Heavy- and light-chain substitutions in an antibody against an AbiEii/AbiGii toxin family protein

The target is a nucleotidyl transferase AbiEii/AbiGii toxin family protein from the Terrabacteria group, and the binder is an antibody Fv. The surface it covers combines a helical face (Ser5, Asp6, Asp9, Arg12, Leu13, Ala16 and Asn17), a second helical stretch (Tyr56 and Arg60 to Phe62) and the loop that follows (Gly63 to Leu69). Acidic side chains sit beside small and greasy ones. All structures and binding outcomes here are computed, not measured, and may be mistaken.

Target sequence: MFVNSDFSDLLRLFNANQVKYLVIGGYALIQYAEPRYTTDLDLWINADASNAQAVYRALREFGAPLADLTAADFAQEGYFYQMGVPPVRVDILMDIPGAIFAEAWPRRMEVDFDGLLAPFIARQDLIAAKRAAGRPQDLL

Starting antibody, heavy and light chains: VH: EVQLVESGGGLVQPGGSLRLSCAASGFTFSSYQIHWVRQSPGKGLEWVARIIVTIDSTRYADSVKGRFTISADTSKNTAYLQMNSLRAEDTAIYYCSRGSSEEVNTLEYWGQGTLVTVSS VL: DIQMTQSPILLSASVGDRVTITCRASQDISNNLAWYQQRTNGSPRLLIYSATKLQSGVPSRFSGSRSGTDFTLTISSLQPEDEADYYCQQATGRSLTFGAGTKVEIK

A model of the two together, with the target as the first chain:
């Protein structure tokens, strides 16, 4: 799996700060042998207060744009955070349709992501989330 | 109060080595990137290197890659720049700087600088 | 590397004047541009980040704007303490690149 070194640094910081997150989107689709070119890193986080603090610390250490944001902003369900521009974009989602983080977390797969282990959403949870989103692009 | 204090500058012959230190205080050291930037009369401001302290992730300008090494010691709240194989064009005031909490690759706090002179 | 072309190199103006410094990026950098002030014998000081956002503690007479790859720092009413060198810096990627600087002198 070809990975931008900035994505590796971010995931190493998430791991070092003990962030609970799941890799979703294009990289998760590639893991399950679906043909897809992707340049975006999509991360689903547990949006509780302690995990939001860990996310905020990791993003600060990474040097992410955090103007006017606080740790509490990463505990707001229904929100998302984006940084970068294509082809190097990161999306951090506090929830996703059709899925509950606490239920998906125990089913996570630890995957080698450019020499580090990263937790990925399980195949069944990815399928359920894509169906709940209802968009043709997500169903493919 | 955020403070960054550089030290270790001086006069060195071409091909020589020097280690700069950046003593940090007034903030949680591991929570920010540390950068080195140099300034010379002919070239102005030139970014040199940065470190993401927690994961020891480093980047270098092409002009110094392979010759300079940035590092950090969290127990001393200090960053270092090891400079080897020094050249006349490395002569500059060297600043350490802390990355911003507001925007990536933006340098919010700067030290007073330390002069490095590379001359025969 | 992304080149930052700054103009003018030297600007001479009177107290109270509106001063404009420009910086052009060699490619699209979005809003990833910062402006710094450096007074004689001082260290650089961050003025503007994200092209248009004023750093905390910086007087409101300073402002930044963007049009495509052209960026502008404006001082709406020049003060004696604004005599300094000014630098733009692209903040988009793996390296940081500064403009060559603009010296602002008080007449």
């Amino acid at each position: 799996m070809f990975v931008n070194s900035d994505f590796s640094d971010l995931l190493r910081l998430f791991n070092a700060n003990q962030v609970k997150y799941l890799v979703i989107g294009g990289y998760a689709l590639i893991q399950y042998a679906e043909p897809r070119y992707t340049t975006d890193l999509d991360l689903w986080i547990n949006a509780d207060a302690s995990n939001a603090q860990a996310v905020y610390r990791a993003l600060r250490e990474f040097g992410a744009p955090l103007a006017d944001l606080t740790a509490a902003d990463f505990a707001q369900e229904g929100y998302f955070y984006q940084m970068g521009v294509p082809p190097v974009r990161v999306d951090i989602l506090m929830d996703i349709p059709g899925a509950i983080f606490a239920e998906a977390w125990p089913r996570r797969m630890e995957v080698d992501f450019d020499g580090l282990l990263a937790p990925f959403i399980a195949r069944q949870d990815l399928i359920a989330a894509k169906r709940a989103a209802g968009r043709p692009q997500d169903l493919l | 109060e955020v403070q960054l204090v550089e030290s270790g500058g001086g006069l060195v012959q071409p091909g020589g080595s020097l280690r700069l230190s950046c003593a940090a205080s007034g903030f949680t050291f591991s929570s920010y990137q540390i950068h080195w930037v140099r300034q010379s009369p002919g070239k102005g401001l030139e970014w040199v290197a940065r470190i993401i302290v927690t994961i020891d992730s480093t980047r270098y300008a092409d002009s110094v890659k392979g010759r300079f090494t940035i590092s950090a010691d969290t127990s001393k709240n200090t960053a270092y720049l090891q400079m080897n194989s020094l050249r006349a064009e490395d002569t500059a005031i060297y600043y350490c700087s802390r990355g911003s909490s507001e925007e990536v690759n933006t340098l919010e706090y700067w030290g007073q600088g330390t002069l490095v002179t590379v001359s025969s | 590397d992304i080149q930052m072309t700054q103009s003018p190199i030297l600007l001479s103006a009177s107290v109270g004047d509106r001063v404009t410094i420009t910086c052009r990026a060699s490619q699209d950098i979005s809003n990833n541009l910062a402006w710094y002030q450096q007074r004689t014998n001082g260290s650089p000081r961050l003025l503007i980040y994200s092209a248009t956002k004023l750093q905390s503690g910086v007087p409101s007479r300073f402002s930044g704007s963007r049009s495509g790859t052209d960026f502008t720092l404006t001082i709406s009413s020049l003060q004696p303490e604004d005599e300094a060198d000014y630098y733009c810096q692209q903040a988009t990627g793996r390296s940081l690149t500064f403009g060559a600087g603009t010296k602002v002198e008080i007449k």

Residues are numbered sequentially along each chain, not by an antibody scheme. In the starting model, heavy-chain Arg50 and Arg59 form salt bridges with target Asp9 and Asp6, and heavy-chain Ser57 hydrogen-bonds to Asp9. Heavy-chain Ile55 lies against target Asp9, Arg12 and Leu13, while heavy-chain Val104 meets Gly63 and Ala64. Each variant below is compared with the running best, which at first is this antibody.

Substitution: heavy-chain Arg50 to Leu, in CDR-H2. Binding is predicted to be weakened relative to the running best, which stays in place. Arg50 pairs with target Asp9; Leu50 has no lasting target contact. Heavy-chain Arg59 picks up a salt bridge with Asp9, but this apparently does not compensate. The likely reason is charge: leucine cannot answer an acidic residue.

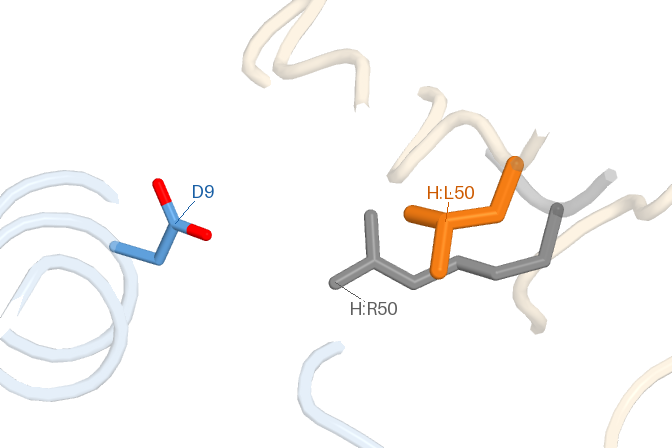
Heavy-chain Arg50 to Leu beside target Asp9, with the old side chain in gray, the new one in orange and the target residue in blue. Each close-up shows one of several predicted models, with close polar atoms joined by dashes; some don't hold up in repeat predictions, and the text doesn't count them.

The next variant combines heavy-chain Thr54 to His and Ile55 to His in CDR-H2 with Ser101 to Gln in CDR-H3. Binding to the target drops sharply, per model, and the running best is kept. Beforehand, Thr54 touches target Leu13 and Glu61 and hydrogen-bonds to Glu61, Ile55 covers Asp9, Arg12 and Leu13, and Ser101 makes only slight contact. The variant's placement is too uncertain to read new contacts. Replacing greasy Ile55 with a more polar ring may contribute, but the three effects cannot be separated.

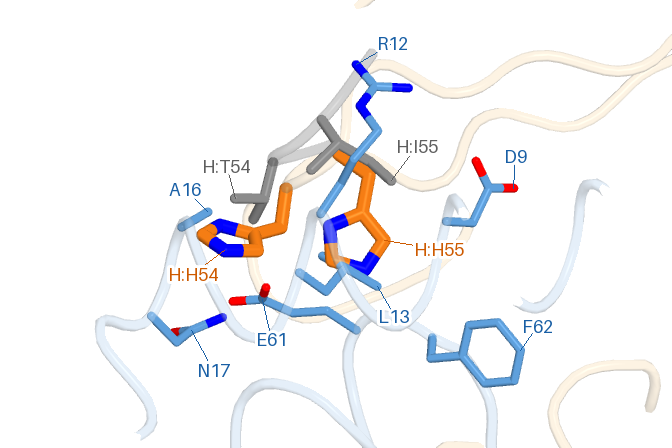
Heavy-chain Thr54 to His and Ile55 to His, laid onto the earlier design's pose, near target Asp9, Arg12, Leu13, Ala16, Asn17, Glu61 and Phe62.

Heavy-chain Asn105 to Leu, in CDR-H3, is predicted to favor binding to the target, and the substitution is carried forward. Asn105 has no steady contact with the target, and Leu105 only grazes Gly63. Nearby, heavy-chain Glu103 now meets target Pro65 and Val104 meets Arg60, yet the Arg50 salt bridge with Asp9 disappears from the model. A less polar side chain may suit this spot better, though the mixed contacts do not fully account for the gain.

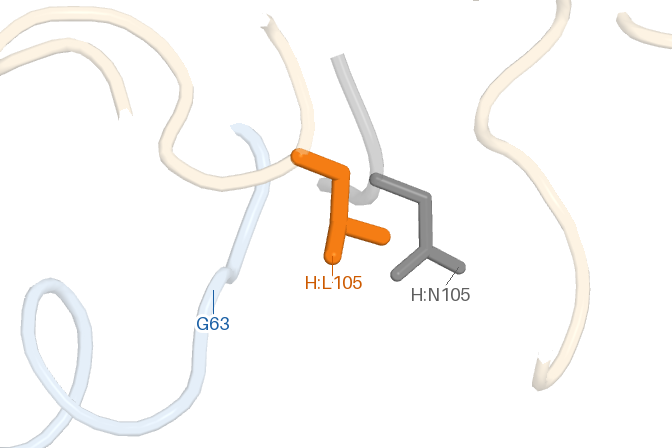
Heavy-chain Asn105 to Leu near target Gly63.

Heavy-chain Ser57 to Thr, in CDR-H2, produces much looser predicted binding than the running best, so serine is retained. Ser57 hydrogen-bonds to target Asp9. Threonine also carries a hydroxyl, so the loss probably reflects its extra bulk, but the variant's pose is too uncertain to show what becomes of the contact.

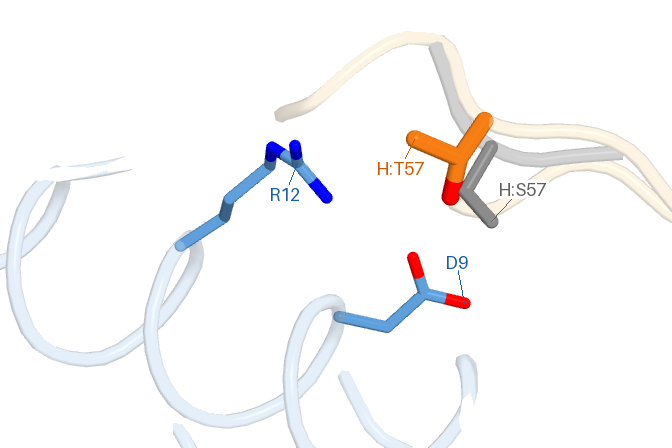
Heavy-chain Ser57 to Thr near target Asp9 and Arg12.

In the heavy-chain Val104 to Pro variant, the modelled interaction with the target is strengthened by a large margin, and proline joins the running best. Both side chains, in CDR-H3, rest against target Arg60 and Gly63. Elsewhere, heavy-chain Ile52 gains contact with Glu61, while Arg59 loses a hydrogen bond to Ser5. These modest changes do not explain so large a gain.

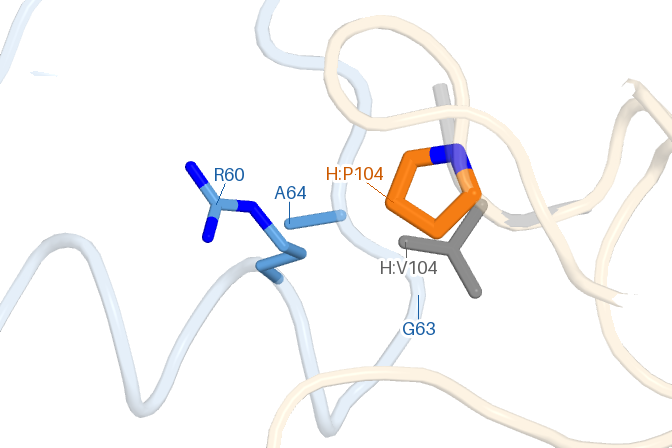
Heavy-chain Val104 to Pro near target Arg60, Gly63 and Ala64.

Substitution: heavy-chain Ile55 to Val, in CDR-H2. Predicted binding is weakened relative to the running best, and isoleucine stays. Valine still touches target Arg12 and Leu13 but no longer reaches Asp9. Its smaller size probably leaves the surface less well filled, and a regained hydrogen bond from heavy-chain Arg59 to Ser5 does not offset this.

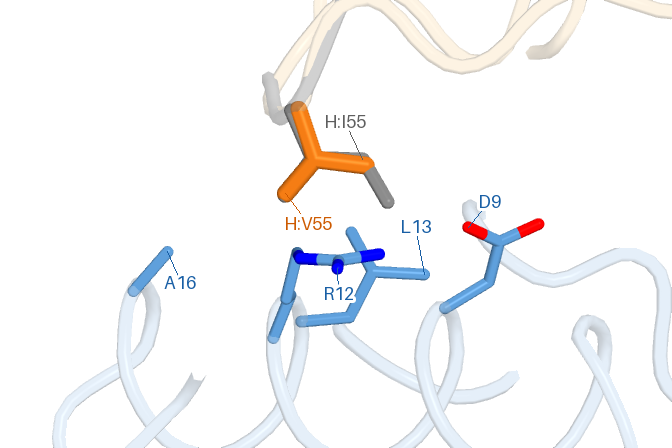
Heavy-chain Ile55 to Val near target Asp9, Arg12, Leu13 and Ala16.

With heavy-chain Ser101 to Phe, in CDR-H3, binding holds about steady, per model, and the substitution is not adopted. Ser101 makes only slight contact with target Arg60 and Leu66, whereas Phe101 lies against Tyr56 and Arg60. Heavy-chain Glu102 also gains contact with Ala67, but Tyr32 loses its contact with Arg60 and Ile52 its contact with Glu61. The new aromatic surface may simply be paid for by those losses.

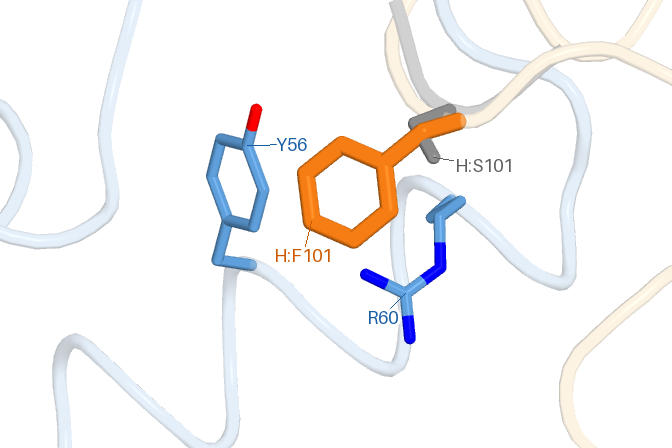
Heavy-chain Ser101 to Phe near target Tyr56 and Arg60.

Heavy-chain Leu105 to Tyr, in CDR-H3, is predicted to strongly disfavor binding to the target, and leucine is kept. Leu105 rests on Gly63 in the running best; Tyr105 has no steady contact. Also lost are a hydrogen bond from the side chain of heavy-chain Gln33 to the backbone of Glu61 and a backbone-to-backbone hydrogen bond between heavy-chain Glu102 and target Ala67. Tyrosine is probably too large or too polar here.

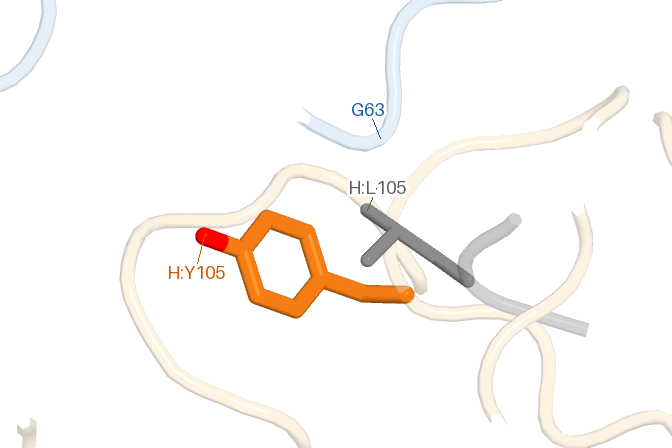
Heavy-chain Leu105 to Tyr near target Gly63.

Another variant joins heavy-chain Ser101 to Tyr and Pro104 to Phe, both in CDR-H3, with light-chain Lys53 to Tyr in CDR-L2. It produces far looser predicted binding than the running best, which is unchanged. In that design Pro104 meets target Arg60 and Gly63, and light-chain Lys53 touches Ala67 and forms a salt bridge with Asp68. Tyrosine cannot supply that positive charge, a plausible part of the loss, but the new pose is uncertain and the shares of the three substitutions are unknown.

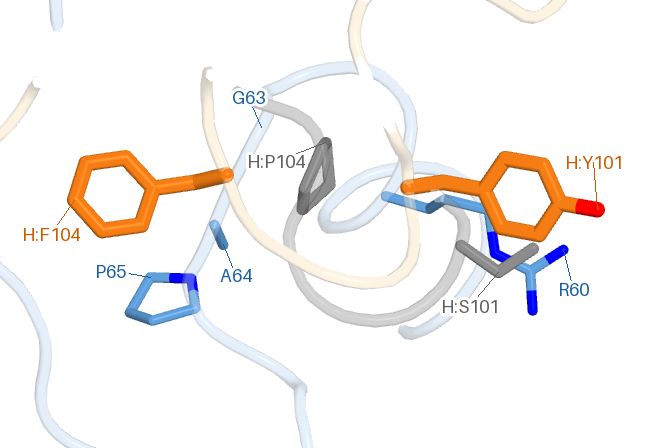
Heavy-chain Ser101 to Tyr and Pro104 to Phe near target Arg60, Gly63, Ala64 and Pro65.

Three heavy-chain substitutions come next: Thr54 to Arg in CDR-H2, with Ser101 to Asp and Glu103 to Thr in CDR-H3. In this variant, the predicted interaction with the target is strengthened, and all three are carried forward. Thr54 touches Leu13 and hydrogen-bonds to Glu61; Arg54 spreads over Leu13, Ala16, Asn17 and Glu61 and forms a salt bridge with Glu61. Asp101 now lies against target Arg60, while Thr103 gives up most of Glu103's contact with Pro65 and Ala67. Arginine's length and charge offer a likely reason, though no single substitution can be credited.

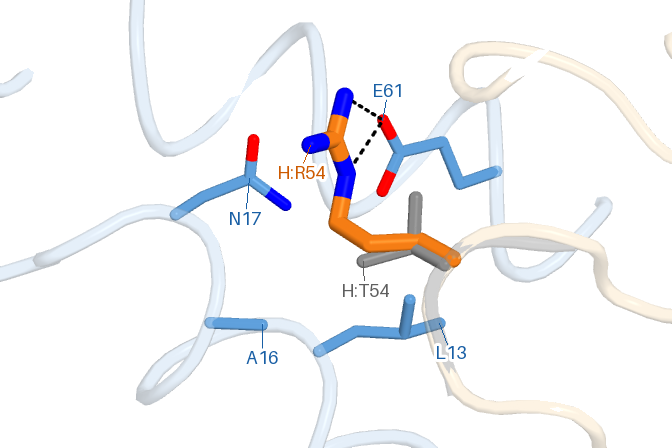
Heavy-chain Thr54 to Arg near target Leu13, Ala16, Asn17 and Glu61.

Substitutions: heavy-chain Ser30 to Asn in CDR-H1, heavy-chain Arg54 to Lys in CDR-H2 and light-chain Asn32 to Tyr in CDR-L1. Predicted binding is about unchanged relative to the running best, and none is adopted. Lys54 keeps the salt bridge with Glu61 and gains a hydrogen bond to Asn17, but sits near the like-charged target Arg57. Asn30 still only brushes Glu61, and light-chain Tyr32 adds contact with Pro65. Keeping a positive charge at position 54 may help preserve binding.

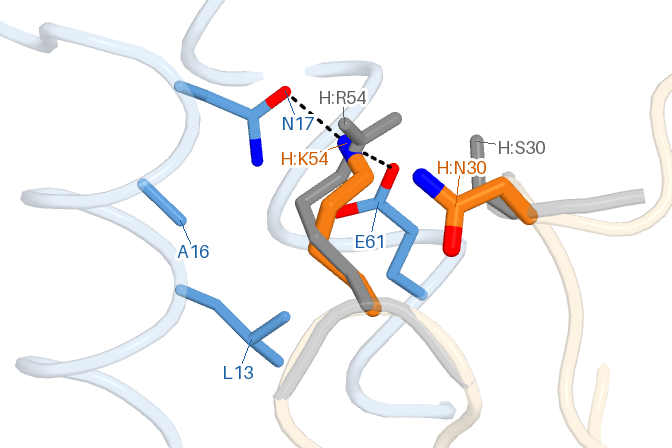
Heavy-chain Arg54 to Lys and Ser30 to Asn near target Leu13, Ala16, Asn17 and Glu61.

The following variant carries heavy-chain Ser31 to Glu in CDR-H1 with Ile55 to Arg and Arg59 to Phe in CDR-H2. Binding falls steeply, per model, and the running best stands. There, Ser31 sits lightly by Arg60 and Glu61, Ile55 covers Asp9, Arg12 and Leu13, and Arg59 hydrogen-bonds to Ser5 and forms a salt bridge with Asp6. Phenylalanine cannot make that salt bridge, and Arg55 brings positive charge toward target Arg12. Either could hurt, but the uncertain pose leaves the cause open.

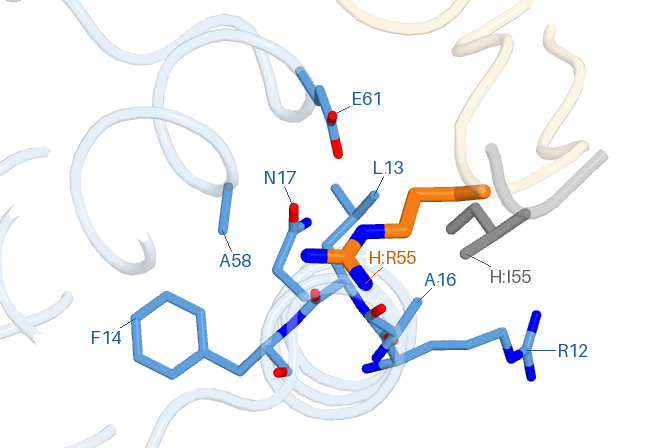
Heavy-chain Ile55 to Arg, laid onto the earlier design's pose, near target Arg12, Leu13, Phe14, Ala16, Asn17, Ala58 and Glu61.

Heavy-chain Arg54 to Gly, Glu102 to Asn and Thr103 to Ala, tested together, are predicted to disfavor binding to the target, so the running best remains. Gly54 merely grazes Glu61, losing the salt bridge and the wider contact. Asn102 retains the backbone hydrogen bonds with Leu66 and Ala67, and its side chain adds one to the backbone of Ala67. Ala103 loses an already slight contact. The missing side chain at position 54 is the clearest change, but its share is not isolated.

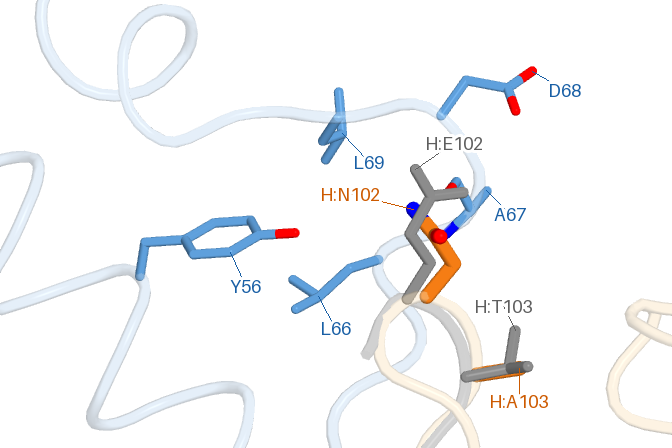
Heavy-chain Glu102 to Asn and Thr103 to Ala near target Tyr56, Leu66, Ala67, Asp68 and Leu69.

A further variant has heavy-chain Ser57 to Asn in CDR-H2, heavy-chain Glu102 to Tyr in CDR-H3 and light-chain Ser50 to Trp in CDR-L2. It produces much looser predicted binding than the running best, and none of its substitutions is kept. Yet Asn57 still hydrogen-bonds to Asp9, Tyr102 keeps its contacts with Leu66 and Ala67, light-chain Trp50 gains contact with Pro65, and heavy-chain Pro104 gains contact with Ala64. The contacts do not explain the loss; added bulk at all three positions is one possibility.

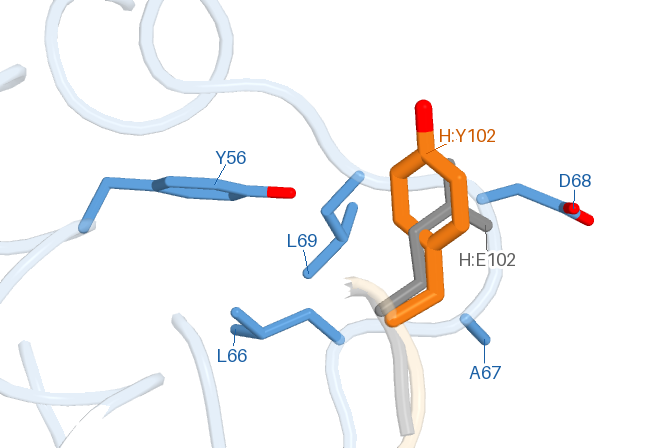
Heavy-chain Glu102 to Tyr near target Tyr56, Leu66, Ala67, Asp68 and Leu69.

The overall best is therefore the starting antibody with heavy-chain Thr54 to Arg, Ser101 to Asp, Glu103 to Thr, Val104 to Pro and Asn105 to Leu. Its binding is predicted to be far better than the start's, and its modelled interface is confident.

Final antibody, heavy and light chains: VH: EVQLVESGGGLVQPGGSLRLSCAASGFTFSSYQIHWVRQSPGKGLEWVARIIVRIDSTRYADSVKGRFTISADTSKNTAYLQMNSLRAEDTAIYYCSRGSDETPLTLEYWGQGTLVTVSS VL: DIQMTQSPILLSASVGDRVTITCRASQDISNNLAWYQQRTNGSPRLLIYSATKLQSGVPSRFSGSRSGTDFTLTISSLQPEDEADYYCQQATGRSLTFGAGTKVEIK

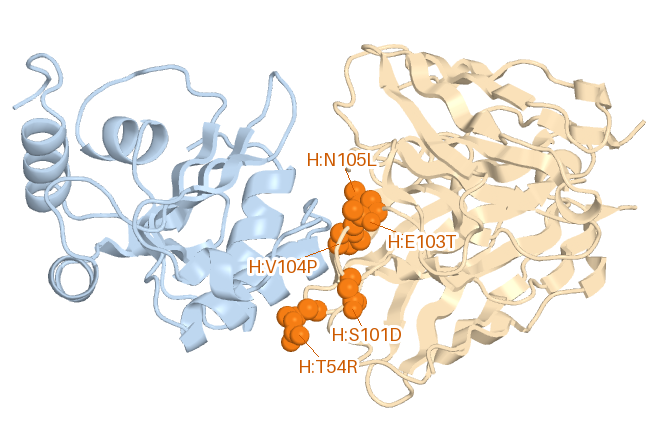
The whole final complex, with the target in pale blue, the binder in pale orange and the side chains that differ from the start as orange spheres.

Taken together, the predictions favor a binder that meets this target's acidic helical face with positive charge and fills the greasy patch beside it. Heavy-chain position 50 favors arginine, opposite Asp9. Position 59 also appears to want arginine, near Asp6, although its replacement was tested only in company. Position 54 seems to suit a long, positively charged side chain that reaches Glu61: arginine and lysine fare alike, while the variant with glycine is weaker. Position 55 favors isoleucine, since valine is predicted to be worse, and the combinations with histidine or arginine fare much worse. Position 57 favors small serine; threonine alone is strongly disfavored, and asparagine appears only in a losing combination.

Along the target's loop, heavy-chain position 104 favors proline over valine, for reasons the contacts do not reveal, and position 105 favors leucine over both asparagine and tyrosine. Position 102 holds the loop largely through its backbone, so its best side chain remains unsettled. Position 101 is less clear: phenylalanine changes little, and aspartate is present in a winning combination. Light-chain Lys53, paired with Asp68, looks worth keeping, though this too rests on a combined variant. The changes to avoid are those that remove positive charge facing the acidic residues, put polar or charged groups in place of Ile55, or add bulk at positions 57 and 105.